Designing an antibody Fv against the YeeJ Big-1 domain

The target is the Big-1 domain of the inverse autotransporter adhesin YeeJ from Escherichia coli O157:H7.

Target sequence: KLTLSASSPLIGVNSPTGATLTATLTSANGTPVEGQVINFSVTPEGATLSGGKVRTNSSGQAPVVLTSNKVGTYTVTASFHNGVTIQTQTIVKV

Starting heavy (HC) and light (LC) chains, each numbered sequentially: VH: QVQLVQSGAEVKKPGSSVKVSCKASGYTFTRYAISWVRQAPGQGLEYLGYIFPQLNFDNYNEKFKGRVTITADKSTSTAYMELSSLRSEDTAVYYCARMPFKYYPGPEDDVWGQGTMVTVSS VL: DVVMTQSPLSLPVTLGQPASISCRSSQSVDDGNGFTTLNWFQQRPGQSPRRLIYKVSNRDSGVPDRFSGSGSGTDFTLKISRVEAEDVGVYYCMQSDDYYATFGQGTKLEIK

Predicted starting complex, target first:
């Protein structure tokens, strides 16, 4: 199971701290899955992610930071591939 | 002006633990990850893991999983690395380093602590 | 895990001559959104390491222009156009995928 949360659904243009997007990967029984690569993307163009590939830690978490110098509504996608692709999305407004 | 100052050398017995501190000054501690790297005598650099204090997010080299713990104390601007169940092959100089996140506008240069020699012998 | 393999591991060079160090990764260093990177570090004798090159080809501040980095995919190169006595030390490539990193074995550069 893969979930994605945001530290804030709204940030200011050119926010120096941005919004933190945290993906959480768990097994079917709820156990955190460590060491797996989570891929991140954002649409539409105009926002920047701090990274595109982040390994999950011992709590099954992988964070990135979103920033933007353009007003907009941005959809962040986190995905994981293990024979099949699992993905989830959340929205951050700038 | 940016500094990372590490705790002093340690001599430890096999099976014990060591905790090395890394005091940061001259910058906003929470905005940058602190990485830990070691170097056995005459050997190359080996990455241990990092902590990002802003996110309270730590991650580790799988080789050391279960033996290394990296923490940060925001109130003292100090990161710590603890390595348990020490073996003679853990004898090394341990460095902390600030490596800039590329998503923050700030200093591009890395900063390294002076190193802490940890010697594991019976 | 990503394995970074450097060659040569030992590089004796004559002062004023060029030097070239290769780094190969076991997985592609994808520069997708610009955040998975290949870096080069220098460690002079008795000192802490110092980053020379970030994001494949960008020199850090204060790094002489005789140092250059290039490459893509799995193959990367650090070049020194004219080796000077101060360049003695060990050079490491390092791959990172934002927060986590892996070093190559190091290449010891010596003046012959």
């Amino acid at each position: 199971k893969l979930t994605l949360s945001a530290s804030s659904p709204l940030i200011g243009v050119n926010s120096p701290t941005g919004a933190t997007l945290t993906a959480t990967l768990t097994s079917a029984n709820g156990t955190p899955v460590e060491g797996q690569v989570i891929n991140f993307s954002v649409t539409p163009e105009g926002a920047t992610l701090s990274g595109g590939k982040v390994r999950t830690n011992s709590s099954g978490q992988a964070p990135v930071v979103l920033t933007s110098n353009k007003v907009g509504t941005y959809t962040v996608t986190a995905s994981f591939h293990n024979g099949v692709t699992i993905q989830t999305q959340t929205i951050v407004k700038v | 002006q940016v500094q990372l100052v590490q705790s002093g050398a340690e001599v430890k017995k096999p099976g014990s633990s060591v905790k090395v501190s890394c005091k940061a000054s001259g910058y906003t501690f929470t905005r940058y990850a602190i990485s830990w790297v070691r170097q056995a005598p005459g050997q190359g650099l080996e990455y241990l893991g990092y902590i990002f204090p802003q996110l309270n997010f730590d991650n580790y080299n799988e080789k050391f999983k279960g033996r290394v713990t990296i923490t940060a104390d925001k109130s003292t601007s100090t990161a710590y690395m603890e390595l348990s169940s020490l073996r003679s092959e853990d004898t090394a100089v341990y460095y902390c380093a600030r490596m800039p996140f590329k998503y923050y506008p700030g200093p591009e240069d890395d900063v390294w602590g002076q190193g802490t020699m940890v010697t594991v012998s019976s | 895990d990503v394995v970074m393999t450097q060659s040569p591991l030992s590089l004796p060079v004559t002062l004023g001559q060029p030097a070239s160090i290769s780094c190969r990764s076991s997985q592609s260093v994808d520069d997708g959104n610009g955040f998975t990177t290949l870096n080069w570090f220098q460690q002079r004798p008795g000192q802490s390491p110092r980053r020379l090159i970030y994001k494949v080809s960008n020199r850090d501040s204060g790094v002489p222009d005789r140092f250059s980095g290039s490459g893509s995919g799995t193959d990367f190169t650090l070049k020194i156009s004219r080796v000077e006595a101060e360049d003695v030390g060990v050079y490491y490539c390092m791959q990172s995928d934002d927060y986590y990193a892996t070093f190559g074995q190091g290449t010891k550069l010596e003046i012959k």

All structures and outcomes here are computed predictions, untested by experiment.

The first design alters the third loop of both chains. The starting antibody has no reliable pose, so the replaced tyrosines have no assignable contacts. Is HC Y104L with LC Y99G/Y100L harmful or helpful?

Result: Very helpful, by prediction, and this becomes the reference. HC Leu104 rests on target Val65 and LC Leu100 on target Arg55, while LC Gly99 grazes target Lys53. Shedding bulky rings may let the loops settle, though no single substitution can be credited.

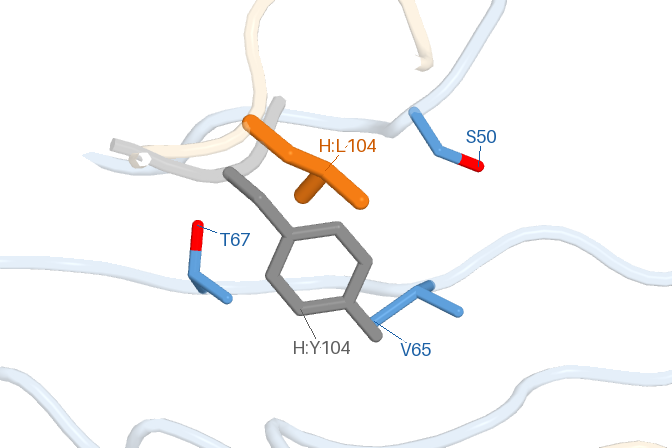
HC Y104L by target Ser50, Val65 and Thr67, with the old binder laid onto the new pose (old side chain gray, new orange, target blue). In every panel, a dashed line is a polar contact in that particular model; the text counts only contacts that most of the models share.

HC Arg31 lies against target Pro16, and HC Tyr103 against target Thr48. Is HC R31L/Y103T expected to increase affinity?

Result: No; a large decrease is expected. No credible pose remains, so contacts cannot show which substitution is responsible.

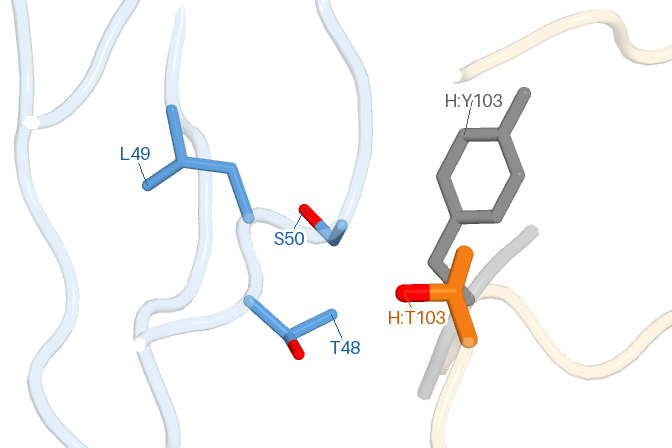
HC Y103T with target Thr48, Leu49 and Ser50.

LC Asp97, in CDR-L3, forms a salt bridge with target Lys53. In which direction, if any, does LC D97V move binding?

Result: Slightly upward in the prediction, making this the reference. Valine only brushes Lys53. LC Asp31 trades a backbone hydrogen bond with that lysine for contact with target Gly52, and the HC Tyr103 backbone bonds to target Thr67. The salt bridge seems dispensable, perhaps because it barely repays the cost of stripping water from the charges.

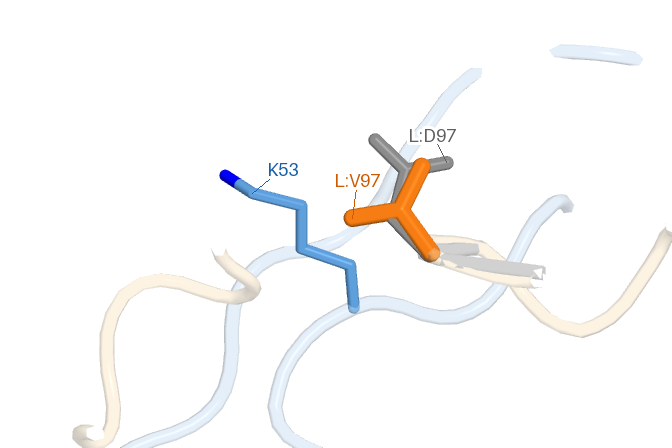
LC D97V with target Lys53.

Neither HC Phe52 in CDR-H2 nor LC Val29 in CDR-L1 touches the target consistently. What does HC F52W with LC V29L do to affinity?

Result: It raises predicted affinity, and both substitutions join the reference. HC Trp52 reaches target Val65, while LC Leu29 makes no lasting contact. The larger ring covering a nonpolar strand residue is the likelier cause, but it is not tested alone.

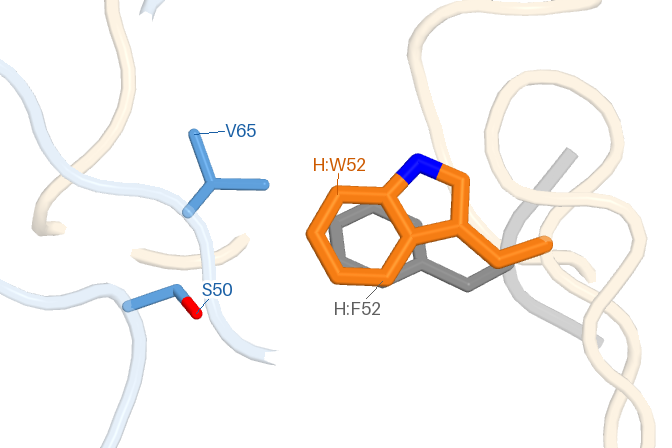
HC F52W with target Ser50 and Val65.

HC Leu55, in CDR-H2, nestles against target Thr20, Pro63 and Val65. LC Asn33 skims target Phe40, Ser41, Leu49, Gly51 and Gly52. With HC L55K and LC N33M, does the binder become less sticky?

Result: Yes, less sticky as modelled, so the reference stands. LC Met33 leans on target Leu49 and Gly52, but HC Lys55 leaves the leucine's patch and just grazes target Ser7. HC Trp52 partly fills in, and HC Lys65 loses its salt bridge to target Glu34. A charge probably suits that largely nonpolar patch poorly, though the methionine may share the blame.

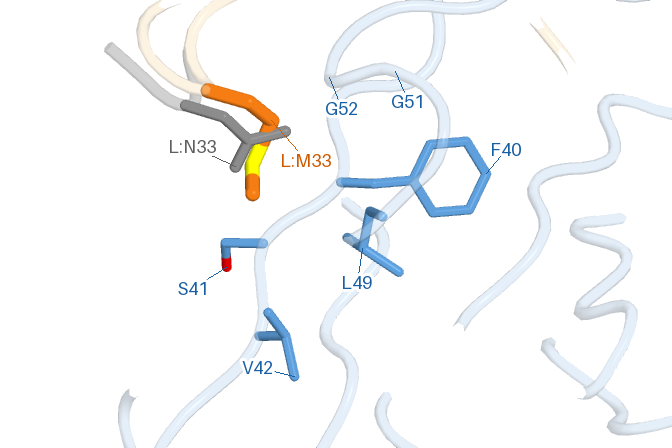
LC N33M with target Phe40, Ser41, Leu49, Gly51 and Gly52.

In the reference, LC Val97 now sits against target Lys53, which LC Gly99 touches lightly. Is it true that LC V97E/G99W would impair recognition?

Result: True; predicted recognition is greatly impaired. LC Glu97 makes no salt bridge and scarcely meets Lys53, while LC Trp99 only skims target Ser50, Lys53 and Val54. HC Leu55 loses target Val65. Added bulk or charge in CDR-L3 may disturb the fit elsewhere.

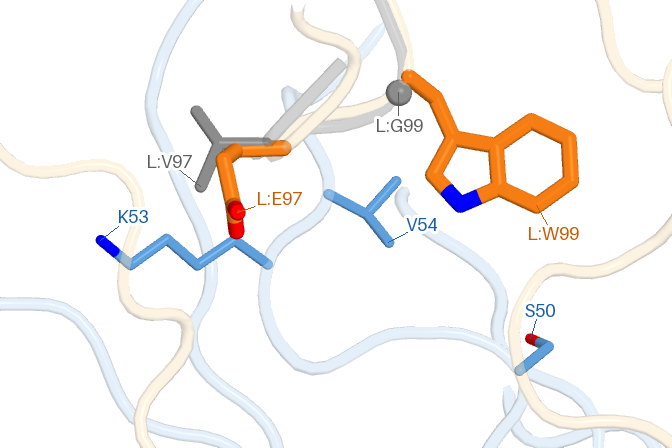
LC V97E/G99W with target Ser50, Lys53 and Val54.

HC Pro105, in CDR-H3, has no persistent target contact. Is HC P105D harmful or helpful?

Result: Neither, by prediction, and proline stays. The aspartate also makes no lasting contact, which may explain why its charge is tolerated.

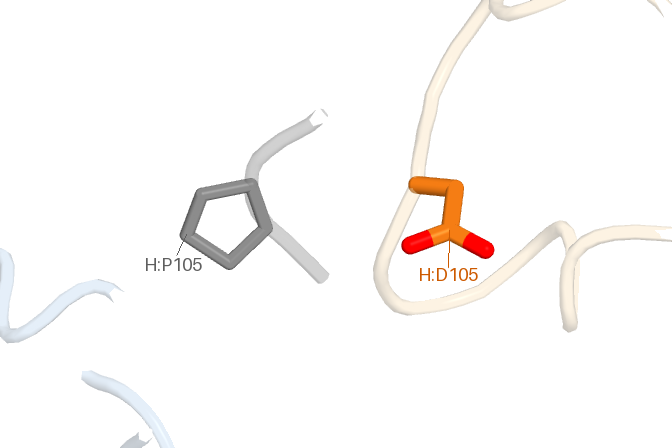
HC P105D, with the old binder laid onto the new pose and no target residue near enough to draw.

HC Tyr103 now rests on the target loop at Leu49 and Ser50. Is HC Y103K expected to increase affinity?

Result: No; little change is expected, and the reference stands. The lysine lies against target Thr48, while HC Arg31 and Gln54 pick up target Thr17. An aromatic ring appears unnecessary here.

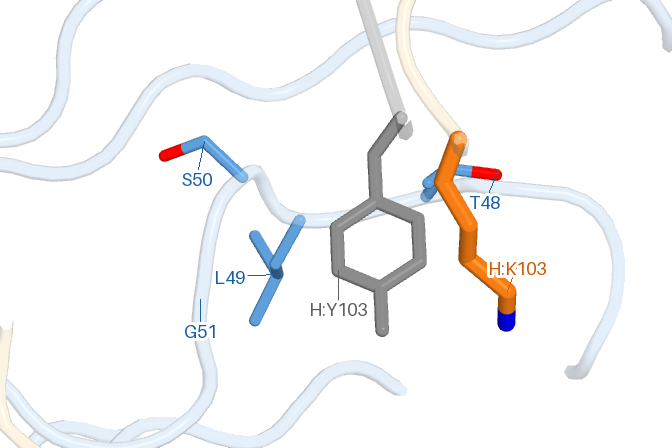
HC Y103K with target Thr48, Leu49, Ser50 and Gly51.

HC Y103L puts a smaller, nonpolar side chain in place of that same tyrosine on target Leu49 and Ser50. Which way, if any, does binding move?

Result: Predicted binding stays level, and tyrosine is retained. The leucine contacts target Ser50 and Val65, and its backbone hydrogen-bonds to target Thr67, seemingly an even trade.

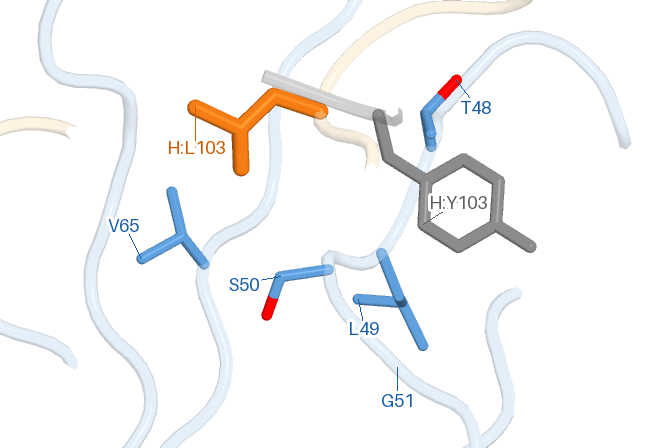
HC Y103L with target Thr48, Leu49, Ser50 and Val65.

HC Leu104 makes only glancing contact with target Thr67 in the reference. What does HC L104S do to affinity?

Result: Nothing meaningful; computed affinity holds steady, and leucine stays. The serine brushes target Ser50, and HC Tyr103 gains a backbone hydrogen bond to that residue. Leucine's nonpolar bulk probably contributes little.

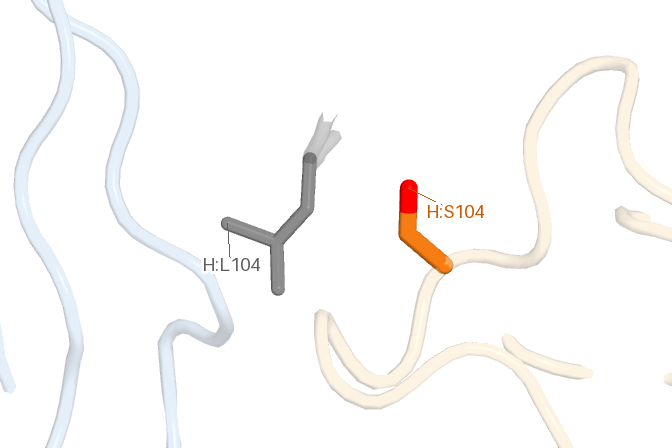
HC L104S, with the old binder laid onto the new pose and no target residue near enough to draw.

HC Y103R/L104Y replaces both the tyrosine on target Leu49 and Ser50 and the leucine near target Thr67. Does the binder become less sticky?

Result: No, it is predicted to be about equally sticky, and the reference is kept. HC Arg103 meets target Ser50 and Val65. HC Tyr104 lies against target Thr48 and Asn69, hydrogen-bonding to Asn69 and, through its backbone, to target Thr67. These extra contacts bring no gain. Since tyrosine can return here, the first design's improvement may owe more to its LC substitutions.

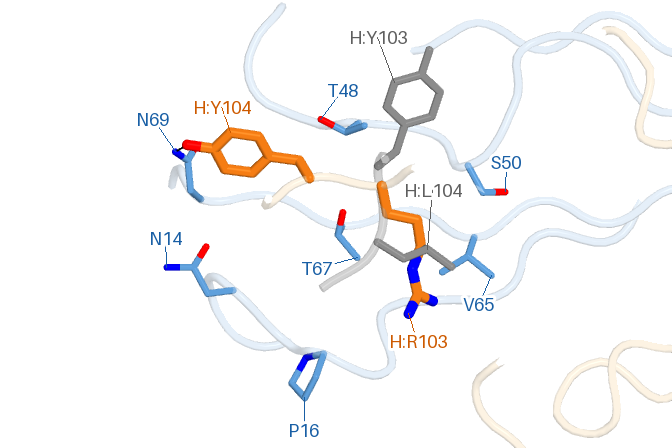
HC Y103R/L104Y with target Thr48, Ser50, Val65, Thr67 and Asn69.

HC Leu55 covers target Thr20, Pro63 and Val65, and HC Tyr103 covers target Leu49 and Ser50. Is it true that HC L55K/Y103N would impair recognition?

Result: True, though the predicted loss is slight. HC Asn103 hydrogen-bonds to the backbone of target Leu49 and Ser50, whereas HC Lys55 finds no stable partner. Losing the leucine's packing is again a plausible cause, though not an isolated one.

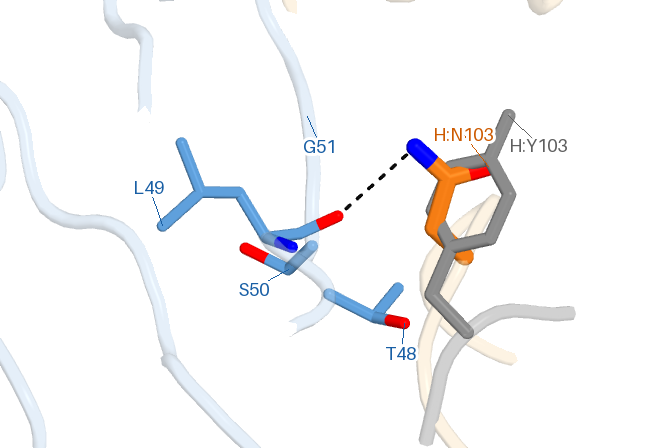
HC Y103N with target Thr48, Leu49, Ser50 and Gly51.

HC L55W/P105L with LC V97Q replaces the leucine on target Thr20, Pro63 and Val65, the unengaged proline, and the valine on target Lys53. Is this harmful or helpful?

Result: Very harmful, by prediction, and the pose shifts. HC Trp55 keeps only Thr20, HC Leu105 reaches target Asn14, Ser15 and Pro16, and LC Gln97 stays on Lys53. LC Leu100 loses target Arg55. Tryptophan may be too large for the leucine's place, but the other substitutions could contribute.

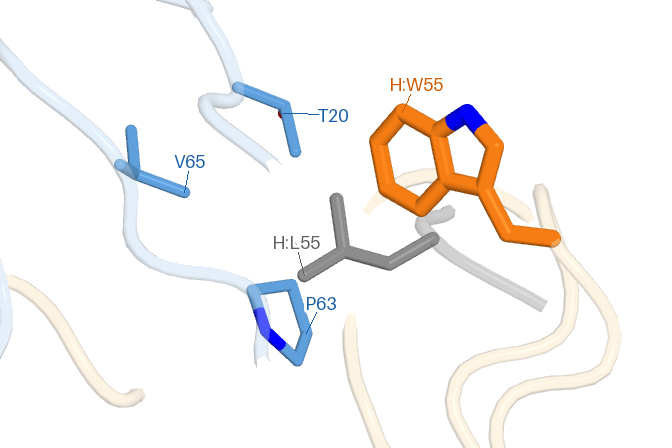
HC L55W with target Thr20, Pro63 and Val65.

HC P105L alone changes just the proline, which makes no regular target contact. Is it expected to increase affinity?

Result: No; no real change is expected, and the reference stands, although the leucine reaches target Asn14 and Thr67. This suggests that the previous loss involves HC L55W, LC V97Q or both.

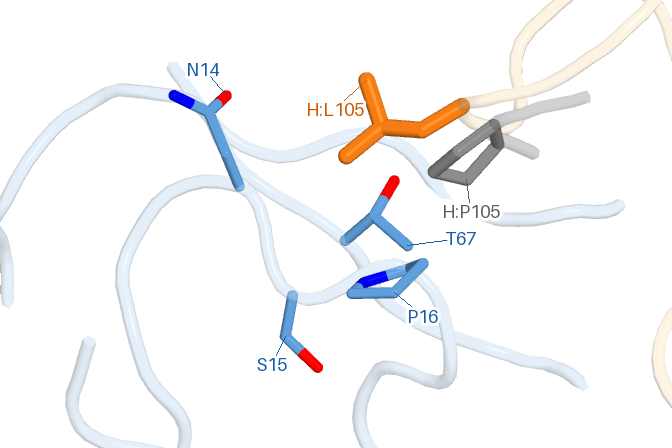
HC P105L with target Asn14, Ser15, Pro16 and Thr67.

HC Arg31, in CDR-H1, now just grazes target Pro16, while HC Phe101, in CDR-H3, rests on target Ser50. In which direction, if any, does HC R31D/F101L move binding?

Result: Downward; predicted binding deteriorates. Neither new residue holds a target contact, and HC Leu55 loses target Val65. HC Lys102 gains contacts with target Ser50, Gly51 and Lys53, apparently without compensating. The charge reversal, the lost ring or both could be responsible.

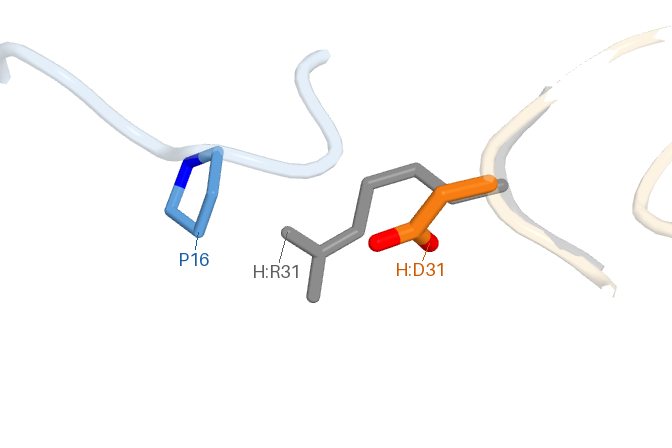
HC R31D with target Pro16.

The best design overall is the fourth, carrying HC F52W/Y104L and LC V29L/D97V/Y99G/Y100L. It is predicted to bind far better than the start, with moderate confidence in its interface.

Final sequences: VH: QVQLVQSGAEVKKPGSSVKVSCKASGYTFTRYAISWVRQAPGQGLEYLGYIWPQLNFDNYNEKFKGRVTITADKSTSTAYMELSSLRSEDTAVYYCARMPFKYLPGPEDDVWGQGTMVTVSS VL: DVVMTQSPLSLPVTLGQPASISCRSSQSLDDGNGFTTLNWFQQRPGQSPRRLIYKVSNRDSGVPDRFSGSGSGTDFTLKISRVEAEDVGVYYCMQSVDGLATFGQGTKLEIK

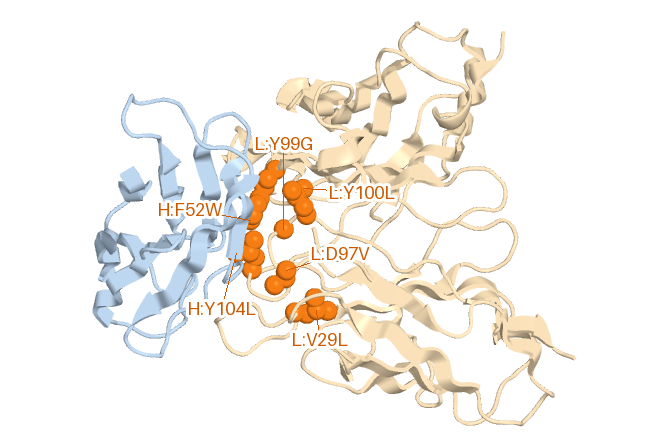
The final complex, with the target pale blue, the binder pale orange and substituted side chains as orange spheres.

What does this target want from a binder? The predictions favor nonpolar cover for target Thr20, Pro63 and Val65, supplied by HC Leu55 with aromatic HC Trp52 and Phe57 alongside. HC Asp58 and Asn59 add hydrogen bonds to target Asn57 and Arg55, and HC Lys65 pairs with target Glu34. Target Arg55 takes salt bridges from LC Asp1 and Asp98 and packing from LC Leu100. Small LC Val97 and Gly99 are favored near target Lys53, and HC Phe101 rests on target Ser50.

HC positions 103 to 105 accept varied side chains without predicted gain. The predictions disfavor designs with lysine or tryptophan at HC 55, larger polar residues at LC 97, tryptophan at LC 99, threonine at HC 103, or replacement of HC Arg31 or Phe101, though each warning rests on combined substitutions.